# Editing a nanobody against a Marinilactibacillus DUF3006 domain-containing protein

Target sequence: MKVVFESLENNLAKLVPDSKSDEIIVRKEMLPKGCKIGDVLEIEQSDKDAEVSVKILRSETKKRFQANKEKRQRLLKRKH

Starting nanobody, numbered sequentially along the chain: QVQLQESGGGLVQAGDSLRLSCAASGRHIRISIMGWFRQAPGKEREFVAGINIYFDKAHYADFVKGRFTISRDNVKNTVYLQMNSLKPEDTAVYYCAASTLLQRPGKIGDNAYWGQGTQVTVSS

Predicted structure:
Amino acid sequence: MKVVFESLENNLAKLVPDSKSDEIIVRKEMLPKGCKIGDVLEIEQSDKDAEVSVKILRSETKKRFQANKEKRQRLLKRKH
Amino acid sequence: QVQLQESGGGLVQAGDSLRLSCAASGRHIRISIMGWFRQAPGKEREFVAGINIYFDKAHYADFVKGRFTISRDNVKNTVYLQMNSLKPEDTAVYYCAASTLLQRPGKIGDNAYWGQGTQVTVSS
């Protein structure tokens, strides 16, 4: 499941799914090291031990960052 | 606020089956995990079974695997515990629990919402 790391408050991280599902809350300790607000993450649960894991999708994070930058630049050009 | 309502407990004989139900309600329900714990007299509350709502995956305590099955009804926000081949040592108050935190189901006890409990008594 893909989510965006939206905010961190009182050691609780808010993760927003790409779907219209409700936000997901996890403890900060579940986030991978180097995780930053705005990162695209993948959440999985192991079939074997029911552990929940979170990983950074670095390629998807870069894609979305670049797409947002290009969209903003197109909007600024239209206003001139 | 999450409110949990258990039902289905009772007095049965060894070898019988029971089905427990837990209905979740509340205005802004963001439940990630639901599960069942039990507490026998003089013992600590222990994890029985849990289900992750997002992945629809179940996890069981080692002592109940093969005899108990947790399931859910997405439409009714309800989880069930089917208990088969009941033994006298399964006698306990069974509590429904829910957490808004996504985590391993066996860990939901720390910041969980709890039901009132339903008594299961298994006679020999």
């Amino acid at each position: 499941m893909k989510v965006v790391f939206e905010s961190l408050e009182n050691n609780l991280a808010k993760l927003v799914p790409d779907s219209k599902s409700d936000e997901i809350i996890v403890r900060k300790e579940m986030l991978p090291k180097g995780c930053k607000i705005g990162d695209v993450l993948e959440i999985e649960q192991s079939d074997k031990d029911a552990e929940v894991s979170v990983k950074i999708l670095r390629s998807e994070t870069k894609k979305r960052f670049q797409a947002n930058k290009e969209k903003r630049q197109r909007l600024l050009k239209r206003k001139h | 606020q999450v409110q949990l309502q258990e039902s289905g407990g009772g007095l049965v004989q060894a070898g019988d089956s029971l089905r427990l139900s837990c209905a979740a309600s509340g205005r802004h329900i963001r439940i990630s995990i639901m599960g069942w714990f039990r507490q026998a007299p003089g013992k600590e509350r222990e994890f029985v079974a849990g289900i992750n709502i997002y992945f629809d995956k179940a996890h069981y305590a080692d002592f109940v695997k093969g005899r108990f099955t947790i399931s859910r009804d997405n439409v009714k926000n309800t989880v069930y515990l089917q208990m088969n081949s009941l033994k006298p040592e399964d006698t306990a108050v069974y509590y429904c629990a829910a957490s808004t935190l996504l985590q391993r189901p066996g860990k939901i006890g720390d910041n969980a919402y709890w039901g009132q409990g339903t008594q299961v008594t298994v006679s020999s």

All structures here were predicted, and every outcome reflects a computed assessment of the interface rather than a measurement of binding.

## Gln103→Glu

Gln103→Glu, in CDR3, left the modelled interface essentially unchanged. The glutamine had grazed target Val52, and the glutamate only brushed Val52 and Arg27, forming no salt bridge. The starting design remained the reference, the best so far.

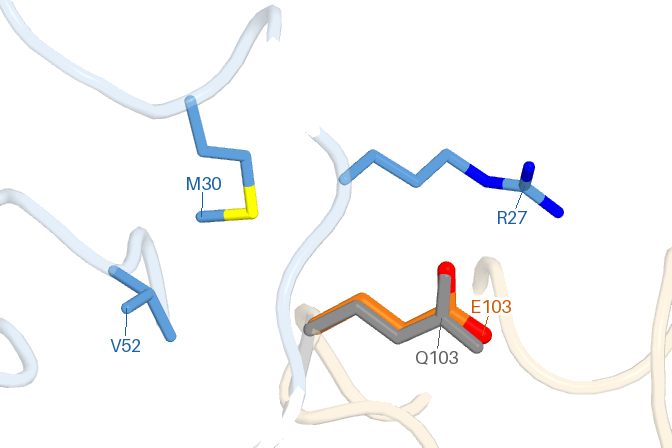
Gln103→Glu near target Arg27, Met30 and Val52, with the old side chain gray, the new one orange and target residues blue. Only one of the repeated predictions is pictured each time, with dashes for its possible hydrogen bonds; the description keeps to bonds found in a majority of the models.

## Arg30→Leu and Asn111→Glu

With Arg30→Leu in CDR1 and Asn111→Glu in CDR3, the modelled interface held level. Arg30 had lain against target Asp22 and formed a salt bridge with Glu23, whereas leucine merely rested on Glu23. Glu111 turned a faint contact with target Arg27 into a salt bridge, so loss and gain may have cancelled. Neither edit was kept.

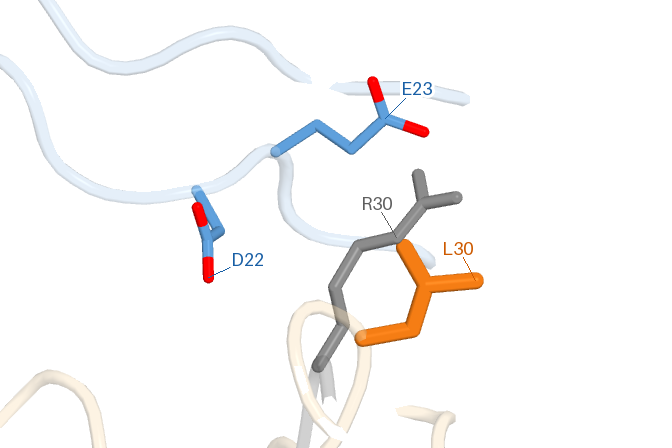
Arg30→Leu beside target Asp22 and Glu23.

## Leu102→Phe and Asn111→Glu

Pairing Leu102→Phe in CDR3 with Asn111→Glu made no appreciable difference to the modelled interface. Leu102 sat against target Ile24, Ile43 and Val52, with a backbone-to-backbone hydrogen bond to Ile25. Phenylalanine preserved all this and reached Val26. However, binder Asn52 lost its hydrogen bond to target Gln45, and Glu111 only skimmed Arg27 this time. The reference stood.

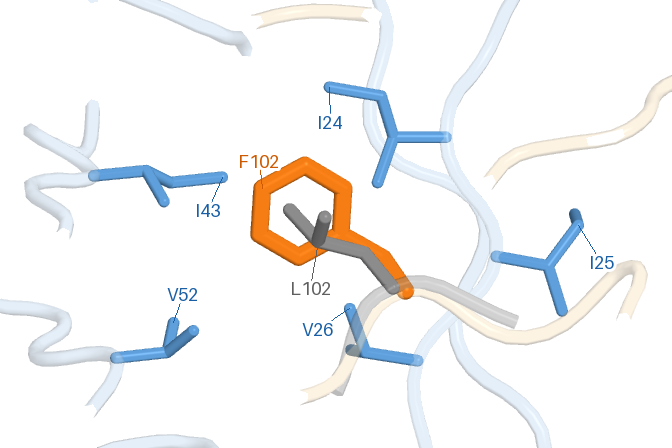
Leu102→Phe among target Ile24, Ile25, Val26, Ile43 and Val52.

## Tyr54→Asp and Ile108→Pro

The modelled interface improved with Tyr54→Asp in CDR2 and Ile108→Pro in CDR3. Tyr54 had touched target Met1 and Ile24 and hydrogen-bonded to the Glu23 backbone; aspartate kept only the Ile24 contact. Neither residue at 108 engaged the target steadily, but binder Arg104 gained a hydrogen bond to the backbone of target Asp49. Proline may have steadied the loop, although the edits were not tested separately. This design became the reference.

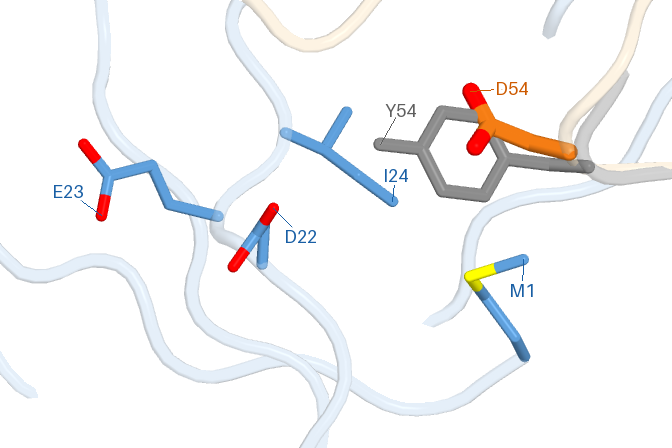
Tyr54→Asp near target Met1, Asp22, Glu23 and Ile24.

## Phe55→Tyr

Phe55→Tyr, in CDR2, made the modelled interface deteriorate sharply, and the binder could no longer be placed reliably. Phenylalanine had nestled against target Met1, Ile43, Glu44 and Gln45. Tyrosine adds only a hydroxyl, which suggests that this partly nonpolar site lacked either room or a hydrogen-bonding partner for it. Phe55 was retained.

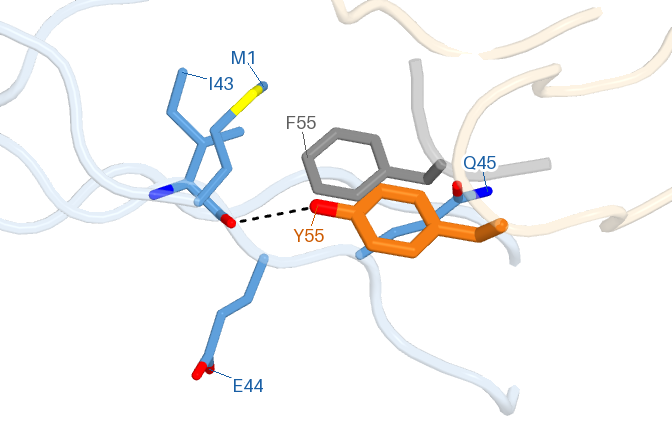
Phe55→Tyr against target Met1, Ile43, Glu44 and Gln45.

## Arg30→Tyr and Arg104→Gly

A large deterioration of the modelled interface followed Arg30→Tyr and CDR3's Arg104→Gly, leaving the binding arrangement uncertain. In the reference, Arg30 rested only on target Asp22. Arg104 lay along target Ala50 and Glu51, made a salt bridge with Glu51 and hydrogen-bonded to the Asp49 backbone. Glycine removes that side chain and loosens the loop, a plausible but unisolated cause. Both edits were dropped.

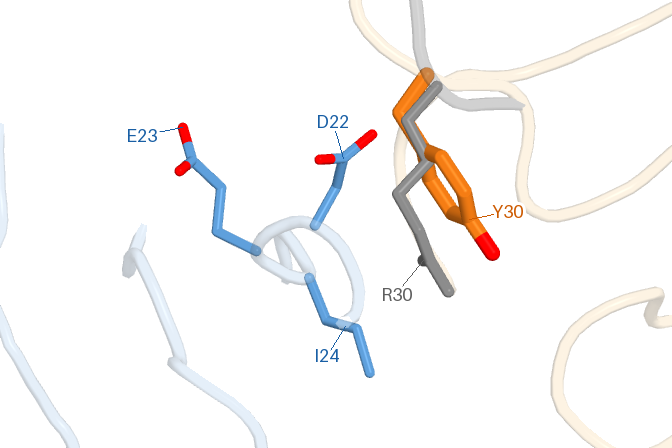
Arg30→Tyr near target Asp22, Glu23 and Ile24, with the variant laid onto the earlier design's pose.

## Asn52→Gln and Leu101→Trp

When Asn52→Gln in CDR2 was combined with Leu101→Trp in CDR3, the modelled interface deteriorated greatly and no dependable complex emerged. Asn52 had hydrogen-bonded to target Gln45, while Leu101 fitted against target Leu12, Ile25 and Arg27. Both replacements were larger, so the amide may have overshot its partner or the indole crowded its site. The reference was unchanged.

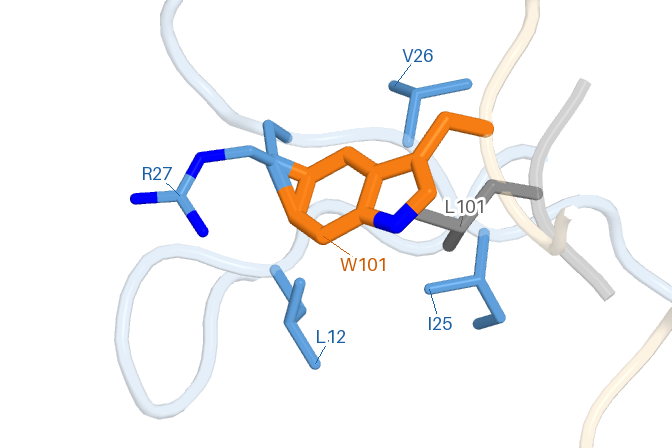
Leu101→Trp beside target Leu12, Ile25, Val26 and Arg27.

## Lys57→Asn and Asp110→Trp

Under Lys57→Asn in CDR2 and Asp110→Trp in CDR3, the modelled interface deteriorated, and the binder's position became doubtful. Lys57 had hydrogen-bonded to the backbone of target Gln45 and formed a salt bridge with Asp47, which short, neutral asparagine cannot do. Asp110 had only grazed target Arg27, but the added bulk there might also have contributed. Neither edit went forward.

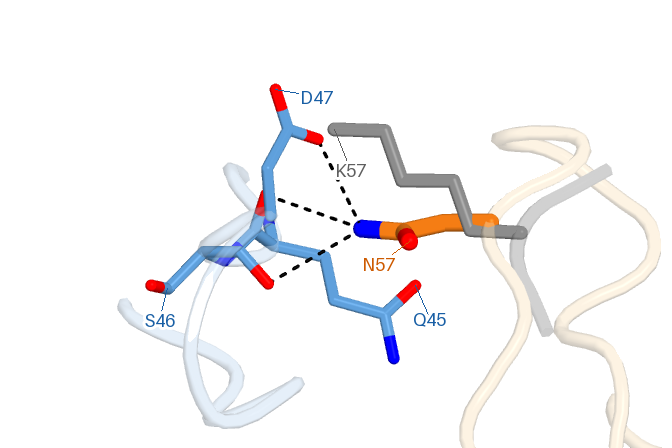
Lys57→Asn near target Gln45, Ser46 and Asp47.

## Arg30→Asp and Pro105→Gly

Arg30→Asp with CDR3's Pro105→Gly caused a steep deterioration of the modelled interface, with no trustworthy placement of the binder. Aspartate would put a negative charge where arginine had met target Asp22. Pro105 had only lightly touched target Gln45 and Ala50, but glycine would remove its restraint on the backbone. Repulsion, flexibility or both could have been responsible, and the pair was discarded.

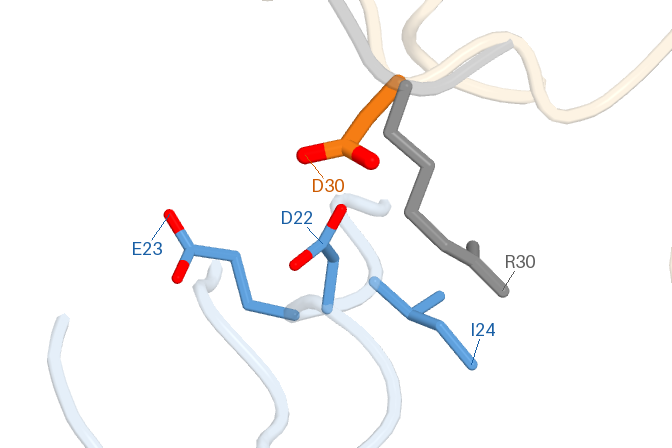
Arg30→Asp near target Asp22, Glu23 and Ile24, with the variant laid onto the earlier design's pose.

## Leu102→Pro and Arg104→Pro

The modelled interface deteriorated severely with Leu102→Pro and Arg104→Pro, and the prediction settled on no credible arrangement. These binder residues had hydrogen-bonded to the backbones of target Ile25 and Asp49, respectively. Proline has no backbone NH to donate and restricts the chain's shape, so it probably disrupted the way CDR3 lay along the target. The reference stayed in place.

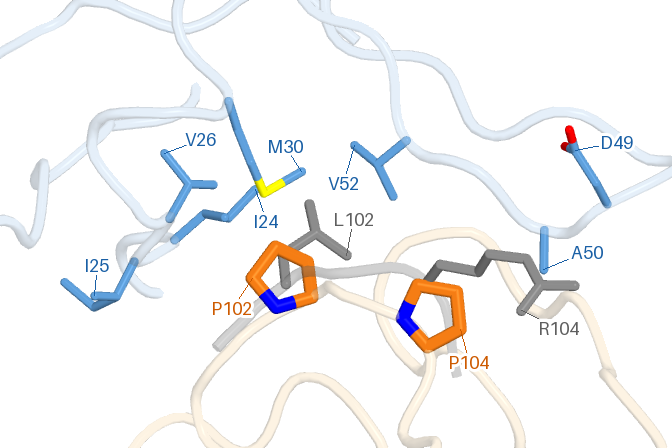
Leu102→Pro and Arg104→Pro with target Ile24, Ile25, Val26, Met30, Asp49, Ala50 and Val52.

## Gln103→Ile and Asp110→Tyr

Introducing Gln103→Ile and Asp110→Tyr made the modelled interface deteriorate markedly, and the docking became unreliable. Gln103 had only skimmed target Arg27, Met30 and Val52, and Asp110 only Arg27. Such marginal contacts did not explain the loss, though both edits swapped a polar side chain for a more hydrophobic one. They were set aside.

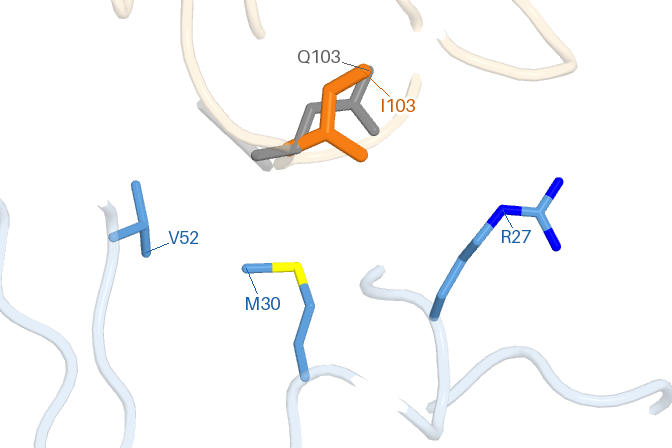
Gln103→Ile near target Arg27, Met30 and Val52.

## Gly106→Asn

After Gly106→Asn in CDR3, the modelled interface was much as before. Neither residue touched the target consistently, although neighbouring Pro105 settled against target Ala50. The position seemed to tolerate a side chain without benefiting from it, and glycine was kept.

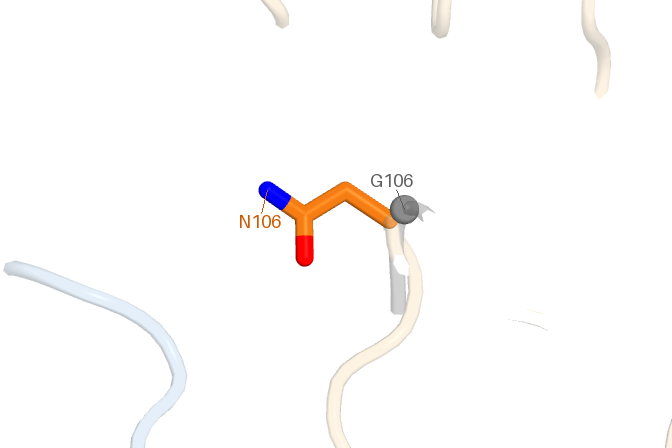
Gly106→Asn, with no target residue close enough to be drawn.

## Arg104→His

Arg104→His improved the modelled interface. Histidine retained the hydrogen bond to the target's Asp49 backbone and the contacts with Ala50 and Glu51, but gave up the salt bridge. Binder Lys107 took over the pairing with Glu51, and Pro105 closed against Ala50. The more compact side chain apparently let its neighbours participate. This design became the reference.

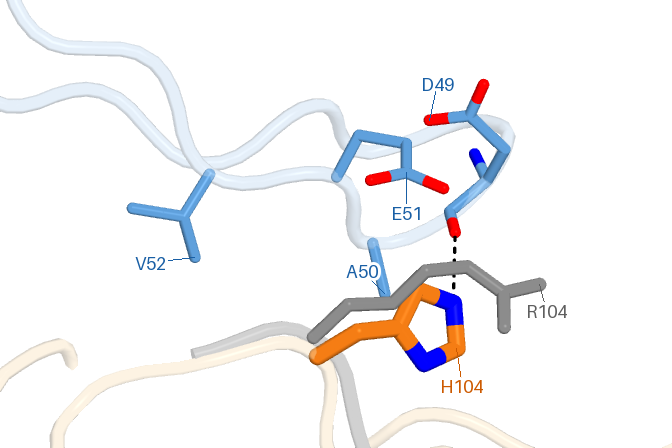
Arg104→His alongside target Asp49, Ala50, Glu51 and Val52.

## Pro105→Lys

With Pro105→Lys, the modelled interface deteriorated. Proline had rested on target Ala50, whereas lysine only brushed Ala50 and Glu51. Binder His104 lost its hold on target Asp49 and Ala50, and binder Asn52 its hydrogen bond to Gln45. Contacts gained elsewhere did not compensate, suggesting that proline helped position the loop. It was retained.

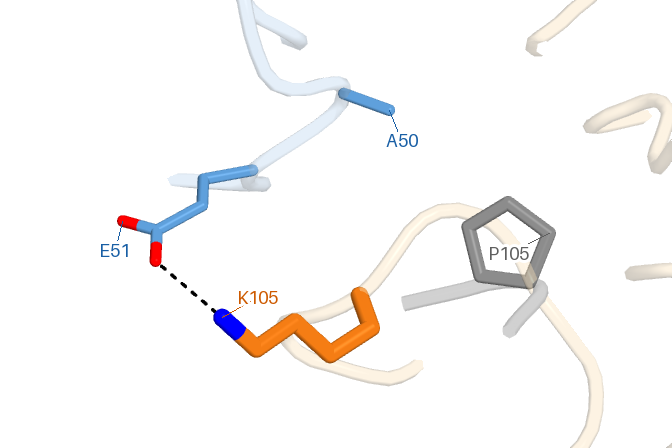
Pro105→Lys near target Ala50 and Glu51, with the old binder laid onto the new pose.

## Lys57→His

The edit Lys57→His led the modelled interface to deteriorate. Lysine's salt bridge with target Asp47 and hydrogen bond to the Gln45 backbone gave way to just a hydrogen bond with Asp47. As with asparagine earlier, a shorter and largely uncharged side chain seemed unable to serve both partners. Lys57 stayed.

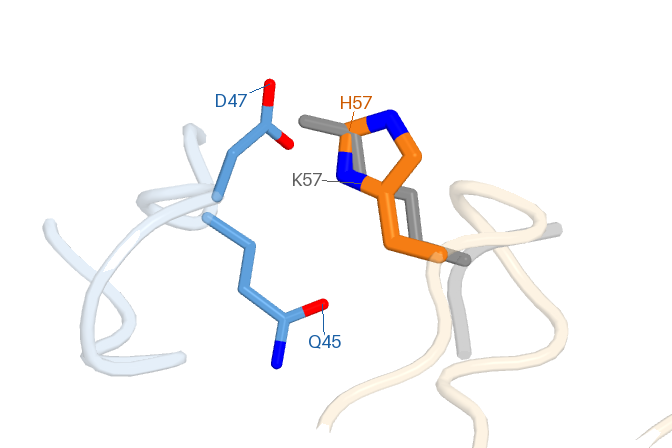
Lys57→His beside target Gln45 and Asp47.

## Asp54→Glu and Leu101→Glu

Together, Asp54→Glu and Leu101→Glu brought a deterioration of the modelled interface. Position 54 still touched target Ile24. Glu101 formed a salt bridge with target Arg27 and stayed against Leu12, but lost leucine's contact with Ile25. The charge pair may have been a poor exchange for nonpolar packing, though this edit was not isolated. Neither was adopted.

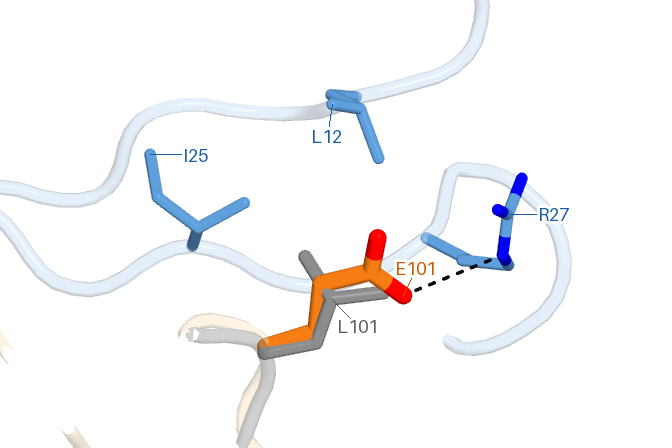
Leu101→Glu near target Leu12, Ile25 and Arg27.

## Phe55→Leu

The modelled interface improved on making Phe55→Leu. Leucine kept the contacts with target Met1, Glu44 and Gln45 while releasing Ile43, and binder Lys57 came to lie against Gln45 again. Set beside the tyrosine result, this suggested a tight site that preferred a smaller nonpolar group. The design became the reference.

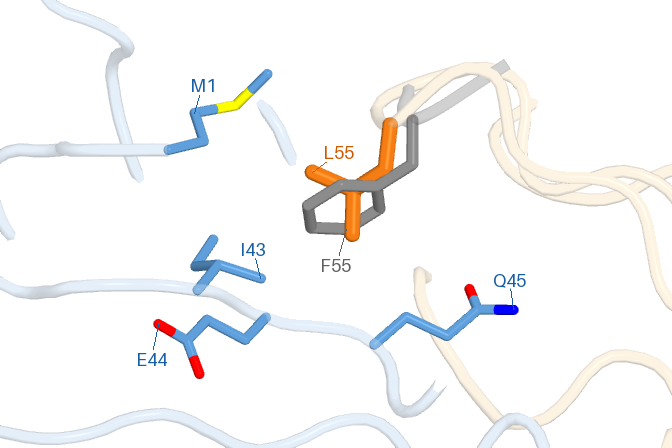
Phe55→Leu against target Met1, Ile43, Glu44 and Gln45.

## Leu101→Ile and Lys107→Arg

Combining Leu101→Ile with CDR3's Lys107→Arg improved the modelled interface. Isoleucine preserved the contacts with target Leu12, Ile25 and Arg27 and added Val26, while arginine maintained the salt bridge with target Glu51. A β-branched side chain may have fitted this strand more closely, but neither edit could be credited alone. Both were kept.

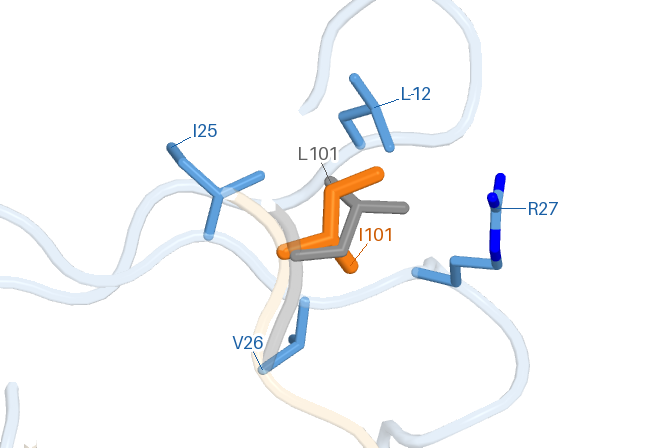
Leu101→Ile among target Leu12, Ile25, Val26 and Arg27.

## The resulting design

That design was the best overall, carrying Tyr54→Asp, Phe55→Leu, Leu101→Ile, Arg104→His, Lys107→Arg and Ile108→Pro. Its modelled interface was greatly improved over the start, although predicted with only moderate confidence.

Final sequence: QVQLQESGGGLVQAGDSLRLSCAASGRHIRISIMGWFRQAPGKEREFVAGINIDLDKAHYADFVKGRFTISRDNVKNTVYLQMNSLKPEDTAVYYCAASTILQHPGRPGDNAYWGQGTQVTVSS

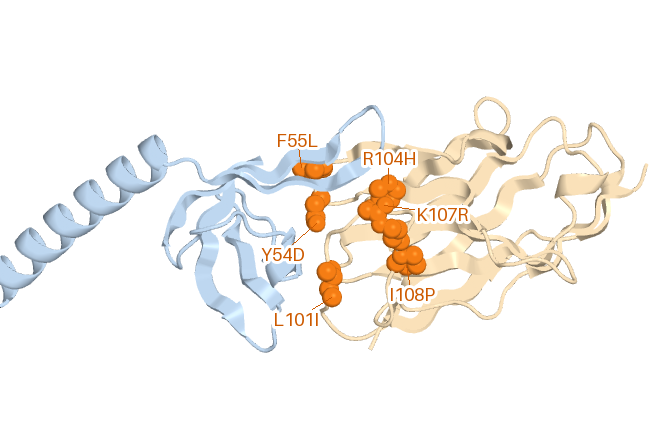
The final complex, with the target pale blue, the binder pale orange and side chains that differ from the start as orange spheres.

## What the predictions favor against this target

CDR2 and CDR3 carried most of the modelled interface. Along the target strand from Ile24 to Arg27, the predictions favored a medium-sized aliphatic residue at binder position 101 and a hydrophobic one at 102, with its backbone free to hydrogen-bond to Ile25. Against the target loop around Asp49 and Ala50, they favored histidine at 104 and proline at 105, with a positive side chain at 107 reaching Glu51.

In CDR2, they favored leucine at 55 beside target Met1 and a long, positive lysine at 57 linking Gln45 and Asp47. The best design also kept Asn52 hydrogen-bonded to target Gln45, and had Asp54 and Pro108, whose benefit was seen only jointly.

The clearest edits to avoid were tyrosine at 55, histidine at 57 and lysine at 105. Paired edits also cautioned against tryptophan or glutamate at 101, proline at 102 or 104, glycine at 104 or 105, aromatics at 110, and tyrosine or aspartate at 30. Throughout, close fit and preserved backbone hydrogen bonds appeared to matter more than added bulk or a new salt bridge.